The target is a PTS EIIA type-2 domain-containing protein from Geodermatophilaceae.

Target sequence: MIGTLTDDLVLVHPAVSDRAALLRLMAEHAHRAGRVHDTFADAVVEREGRFPTGLPTAVPSAIPHTDAGHVVSAGAVVALLAEPVTFVEMGSSDREVAARLVVMLLVQDPDQQVTALGEVIAALQDPALADRLATVEHPGDLVRALRPEGAVGPA

Starting nanobody, numbered sequentially along the chain: EVQLVESGGGLVQPGGSLRLSCAASGRTSSILIMAWFRQAPGQEREFVAGIYVVTGNTLYADSVRGRFTNSRDNSKNTLYLQMNSLRAEDTAVYYCAARTLFPDLDPDDEVNYQYWGQGTLVTVSS

Folding the sequences together gives this model.
């Protein structure tokens, strides 16, 4: 669930320039946190090659994930990129997405995670997301930027 | 939960056209793929066409490629199937289906779809 990320599952401006390196870095964070099996990194890289997850949203993004069996506990690893990393557009064989926000989904049981997926997709399609991300400098800022509308603010 | 309601079925002559609609309502933001499946009497349900909701990219079964066009109105959460050059073998009940995540890698496999409409009958007279 995005709203419960710890700092070790959030990367702001990681020093990577290539999709496989990014995916392995994000997977390593999840593995060190005990959230995935040691098979997850290879699985997510292989799956992204076969079934790309790039999304040409207002903030270009991707939602890499694995098939069942690689995740110990459900959640996400989120990376906000200083320089875009090229993904392939979901459902395409060749259209590129210069991803700026990558949400690696730790899917243990997809049928029981429908609400969390819906929240991620809604956040990625929110036209105000770019403005919220423009002020992100630290992991806590990124978590706040990804929260659903209406879950914010002192009144 | 998501509700899917198909419409637009009916009787048409060979070579004719129909446009099917599927209106999605409820918690639709979690849907990644919408698809059309069809089932002729006594046959297994088969994939017809699919669309990736966020990207708009489409895929088609070989039997309908070039004749059917899948499209989506993002503002209305409505999936359309434009069926041209209809043939007798296109006679079937057409089902709208939707899925959230990819628990299996094959978007044309019906077992990967969690939500289903009740179907709309298309009859191509012969």
């Amino acid at each position: 669930m995005i709203g419960t990320l710890t700092d070790d599952l959030v990367l702001v401006h990681p020093a990577v320039s290539d999709r496989a390196a990014l995916l392995r870095l994000m997977a390593e964070h999840a593995h060190r946190a005990g959230r995935v099996h040691d098979t997850f990194a290879d699985a997510v890289v292989e799956r992204e090659g076969r079934f790309p997850t790039g999304l040409p949203t207002a903030v270009p993004s991707a939602i890499p994930h694995t098939d069942a069996g690689h995740v110990v506990s459900a959640g996400a690893v989120v990376a906000l990129l200083a320089e875009p990393v090229t993904f392939v557009e979901m459902g395409s064989s060749d259209r590129e997405v210069a991803a700026r926000l990558v949400v690696m989904l730790l899917v243990q049981d997809p049928d029981q995670q429908v609400t969390a997926l819906g929240e991620v997709i809604a956040a990625l399609q929110d036209p105000a997301l770019a403005d919220r991300l423009a002020t992100v400098e630290h992991p806590g800022d990124l978590v706040r930027a990804l929260r659903p509308e209406g879950a914010v603010g002192p009144a | 939960e998501v509700q899917l309601v198909e419409s637009g079925g009916g009787l048409v002559q060979p070579g004719g056209s129909l446009r099917l609609s599927c209106a999605a309502s409820g918690r639709t933001s979690s849907i990644l793929i919408m698809a059309w499946f069809r089932q002729a009497p006594g046959q297994e349900r088969e994939f017809v066409a699919g669309i990736y909701v966020v990207t708009g990219n489409t895929l088609y079964a070989d039997s309908v490629r070039g004749r059917f066009t899948n499209s989506r109105d993002n503002s209305k959460n409505t999936l359309y199937l434009q069926m041209n050059s209809l043939r007798a073998e296109d006679t079937a009940v057409y089902y709208c289906a939707a899925r959230t995540l990819f628990p299996d890698l094959d978007p044309d496999d019906e077992v990967n779809y969690q939500y289903w409409g009740q179907g709309t009958l298309v009859t191509v007279s012969s």

All structures and binding effects here are computed, not measured.

Trial 1 introduces S29D + L105G into the starting design and produces a predicted gain in binding. In the binder's CDR1, S29 only grazes target G118, I121 and A122, whereas D29 settles against G118. In CDR3, glycine replaces a leucine that merely skims target R47, F51 and D67. Nearby, binder L101 moves from target P110 to H65, and binder F102 picks up target T66 and P110. Glycine may let the loop reseat, but neither substitution is tested alone. The pair becomes the current lead.

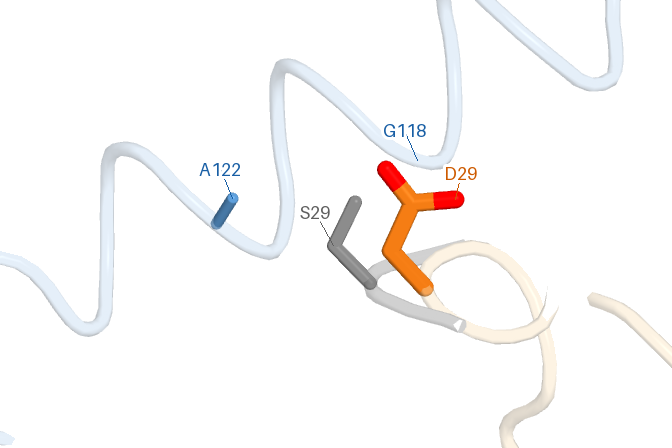
S29D is shown beside target G118 and A122, with the old side chain gray, the new one orange and target residues blue. The close-ups each come from a single predicted structure, whose polar contacts are dashed; the text counts only contacts that most of the models share.

With L32N + V54F in trial 2, predicted binding improves. Binder L32 rests on target M90 and I121, a hydrophobic patch that N32 largely vacates. In CDR2, F54 takes over that patch, leaving valine's contacts with target L55 and Q125. The aromatic ring plausibly covers it well, though the credit belongs to the pair. Elsewhere, binder D104 gains contact with target F51, and binder R27 loses its hydrogen bond to target T115. Both substitutions are carried forward.

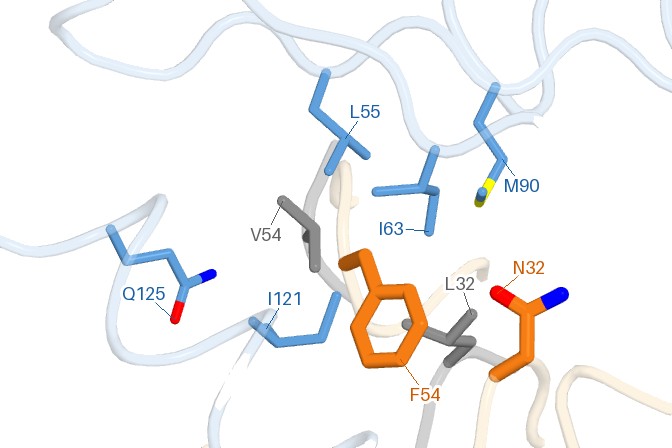
L32N + V54F is shown with target L55, I63, M90, I121 and Q125.

If Y52F + N57D is made, as in trial 3, binding is expected to be severely compromised. Binder F52 lies against target M90 and G91 just as tyrosine does. Binder D57, however, gives up asparagine's hydrogen bonds to target E89 and the M90 backbone. It forms a salt bridge with target R95 but also brings negative charge close to E89. The lost hydrogen-bond donor and the repulsion are the likelier causes. The current lead stays.

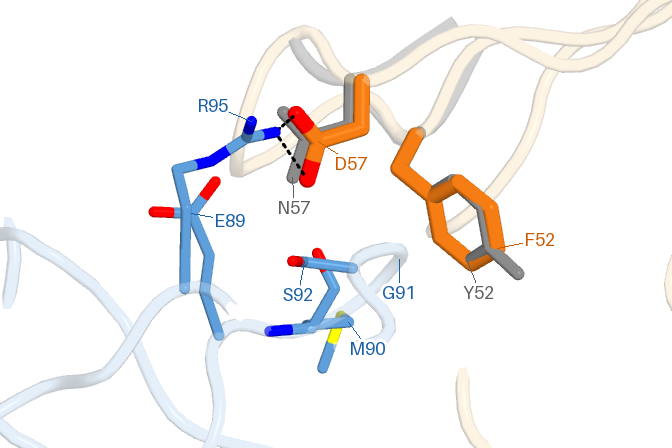
Y52F + N57D is shown with target E89, M90, G91, S92 and R95.

When Y52T is modeled in trial 4, the complex is strongly destabilized. Binder Y52 spans target M90 and G91, while threonine reaches only M90. Glycine leaves the backbone exposed for a flat ring to lie on, and a short, branched side chain probably cannot cover that surface. Tyrosine is retained.

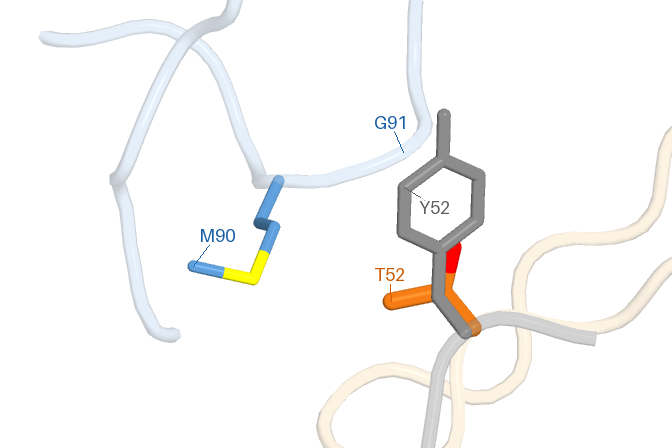
Y52T is shown with target M90 and G91.

In trial 5, R27V + N57R pushes predicted binding sharply downward. Binder R27 hydrogen-bonds to the backbone of target D111 and leans on V114, whereas valine only brushes target T115. Binder R57 trades asparagine's hydrogen bonds for a salt bridge with target E89 and contact with S92, but sits near the like charge of target R95. Either substitution could account for the loss, and neither is kept.

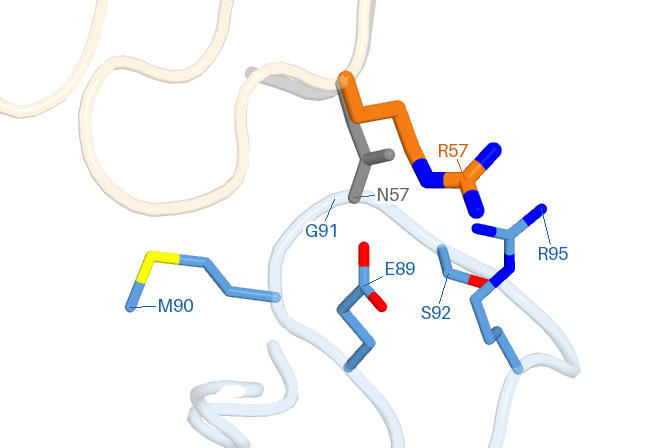
N57R is shown with target E89, M90, G91, S92 and R95.

Introduced into the current lead in trial 6, D29G + N32D produces essentially no net change in predicted binding. Binder position 29 touches the target helix around G118 only lightly with either residue, and position 32 loses a marginal contact with target M90. Binder F102 gains target T66, D67 and A68, while binder L101 loses target L117. These shifts may be minor or may offset each other. The current lead is unchanged.

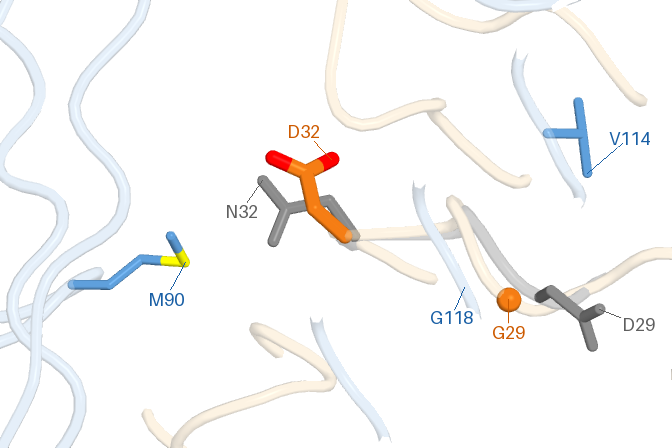
D29G + N32D is shown with target M90, V114 and G118.

Predicted binding holds with S30P in trial 7. Serine and proline both sit against target V114 and L117, although binder L101 loses contact with target H65 and L117. CDR1 appears to accommodate the rigid ring without net benefit, and S30 stays.

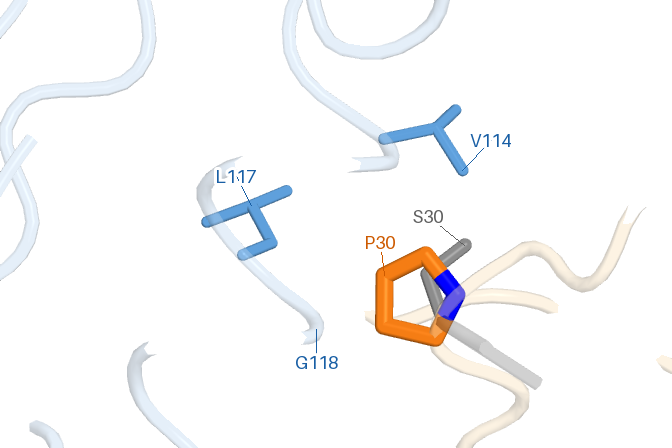
S30P is shown with target V114, L117 and G118.

If P103L is made, as in trial 8, binding is expected to improve. Binder P103 has no stable target contact, and leucine only grazes target R47, so direct packing explains little. The neighbors change more: the backbone of binder L101 gains a hydrogen bond to target H65 as binder F102 leaves that histidine. Binder D29 also gains packing against target V114. Removing proline may free CDR3 to adopt a better backbone position. P103L joins the current lead.

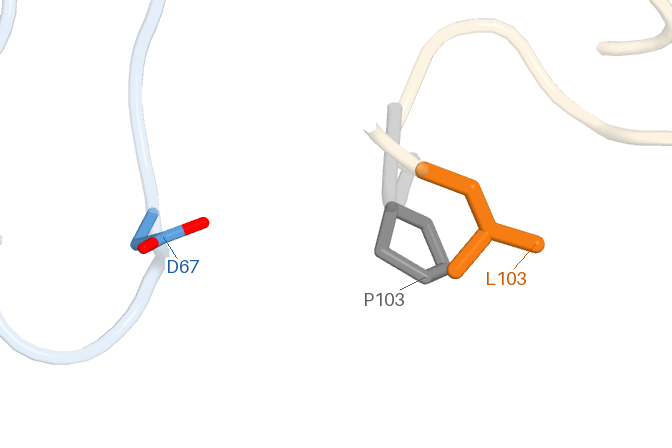
P103L is shown with target D67.

When R99K + V111S is modeled in trial 9, the complex is essentially unaffected. Neither of these CDR3 positions has a lasting contact with the target before or after, which probably explains the tolerance. The pair is not adopted.

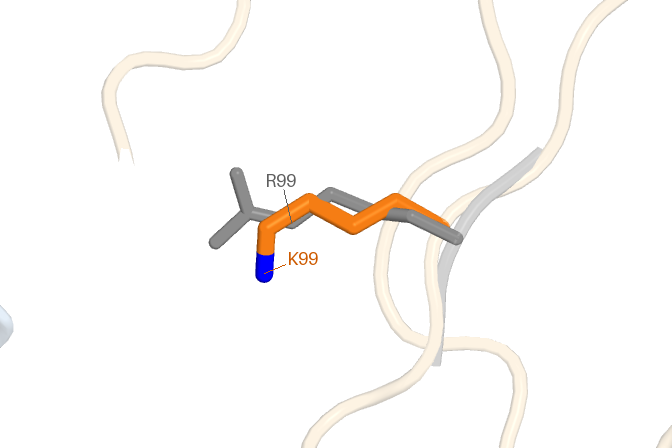
R99K is shown, with no target residue close enough to be drawn.

In trial 10, F54W moves predicted binding neither up nor down to any real degree. Tryptophan covers target M90 and I121 as phenylalanine does. The patch seems to accept either aromatic ring without rewarding extra bulk, and the binder keeps F54.

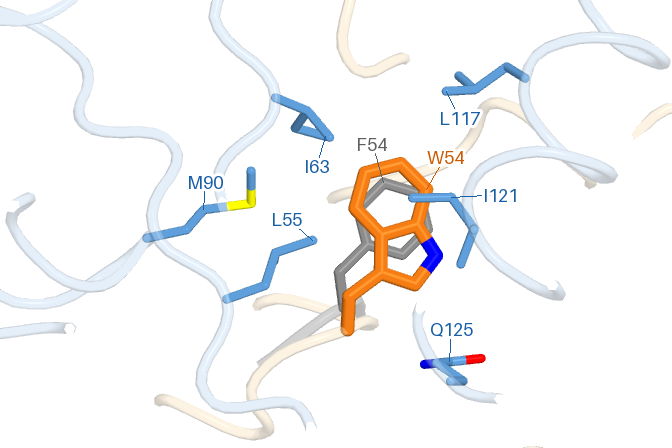
F54W is shown with target L55, I63, M90, L117, I121 and Q125.

Introduced in trial 11, N112S produces no appreciable change in predicted binding. Neither asparagine nor serine steadily engages the target from this CDR3 position, so there seems to be little to gain or lose. The current lead stands.

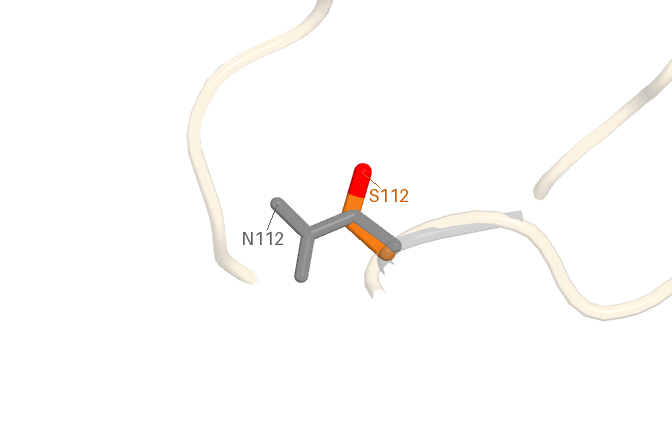
N112S is shown, with no target residue near enough to appear.

With F54P in trial 12, predicted binding worsens greatly. Proline keeps contact with target M90 and gains a backbone hydrogen bond to target Q125, but no longer reaches I121. The hydrogen bond from binder L101 to target H65 also disappears as binder F102 returns to that histidine. Poorer coverage of the hydrophobic patch is a plausible cause, perhaps compounded by proline's constraint on CDR2. F54 is retained.

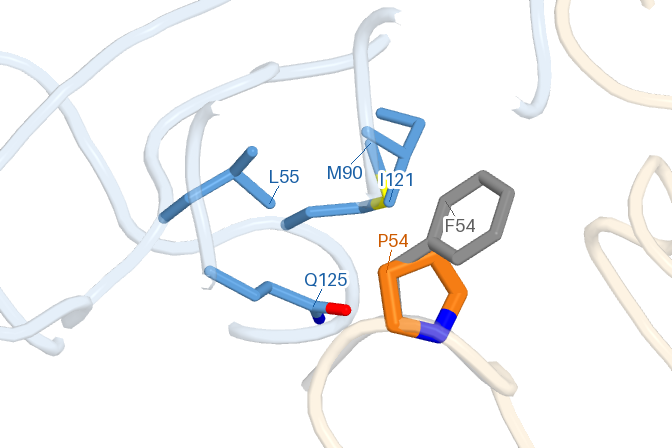
F54P is shown with target L55, M90, I121 and Q125.

If R27L + N57K is made, as in trial 13, binding is expected to suffer badly. Binder L27 lacks arginine's hydrogen bond to the target D111 backbone and only skims V114. Binder K57 still touches target G91 but loses the hydrogen bonds to E89, R95 and the M90 backbone. Neighboring binder T55 also loses its packing and hydrogen bond with target M90, suggesting that the disruption spreads along CDR2. The effects of the substitutions cannot be separated, and both are dropped.

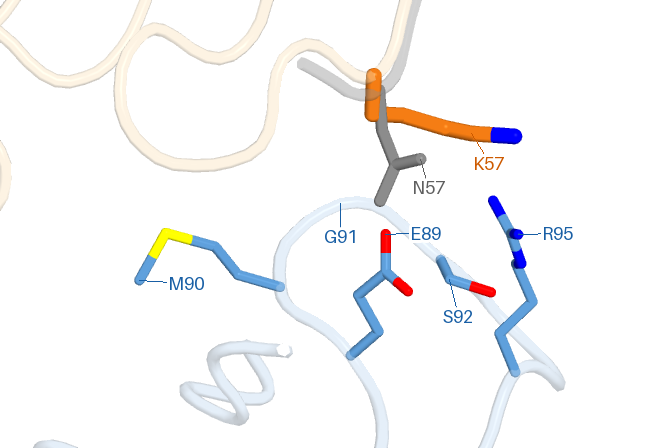
N57K is shown with target E89, M90, G91, S92 and R95.

When D29E is modeled in trial 14, the complex is about as stable as before. Both acidic side chains rest against target V114 and G118, so the added length appears to offer nothing new. The binder keeps D29.

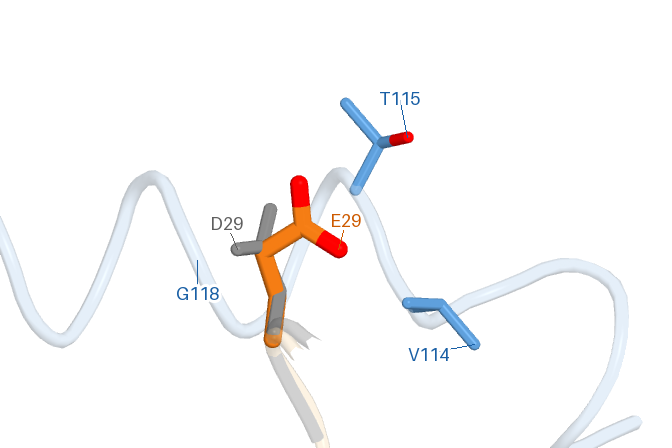
D29E is shown with target V114, T115 and G118.

In trial 15, D104V pushes predicted binding steeply downward. Binder D104 forms a salt bridge with target R47 and lies against both R47 and F51. Valine retains only the packing with R47, and binder D29 also slips off target V114. The salt bridge and F51 contact apparently outweigh the cost of placing aspartate near the like charge of target D67. D104 stays.

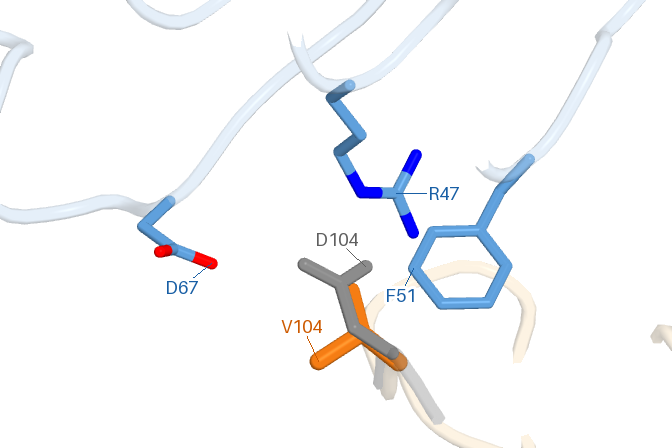
D104V is shown with target R47, F51 and D67.

The best design overall is the lead from trial 8, carrying S29D + L32N + V54F + P103L + L105G. It is predicted to bind far better than the starting nanobody, and its interface is modeled with confidence.

Final sequence: EVQLVESGGGLVQPGGSLRLSCAASGRTDSINIMAWFRQAPGQEREFVAGIYVFTGNTLYADSVRGRFTNSRDNSKNTLYLQMNSLRAEDTAVYYCAARTLFLDGDPDDEVNYQYWGQGTLVTVSS

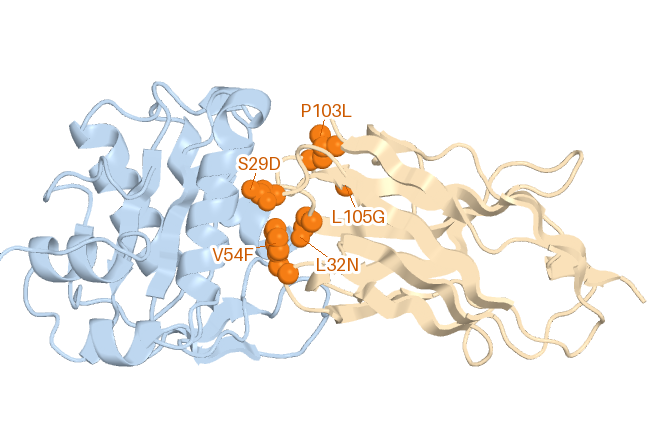
The whole final complex is shown with the target pale blue, the binder pale orange and the side chains that differ from the start as orange spheres.

The predictions favor a binder whose CDR2 closely covers the surface around target M90. That means an aromatic ring at binder position 52 over target M90 and G91, and phenylalanine or tryptophan at 54 over target M90 and I121. Binder T55 and N57 add hydrogen bonds to the target M90 backbone. A neutral amide seems to suit position 57, between the opposite charges of target E89 and R95. Every design with a charge there fares far worse, although each also carries another substitution.

In CDR3, the predictions favor aspartate at 104 facing target R47, and leucine over proline at 103. The hydrophobic binder residues L101 and F102, never themselves substituted, cover target I63, H65, V107, P110 and L117. In CDR1, R27 reaches the target D111 backbone and is prudent to keep, though its contribution is not isolated. Binder positions 29, 30, 32, 99, 111 and 112 tolerate the variants tried. The changes to avoid in the binder are a small side chain at 52, proline at 54, a hydrophobic replacement for the acid at 104 and, probably, a charge of either sign at 57.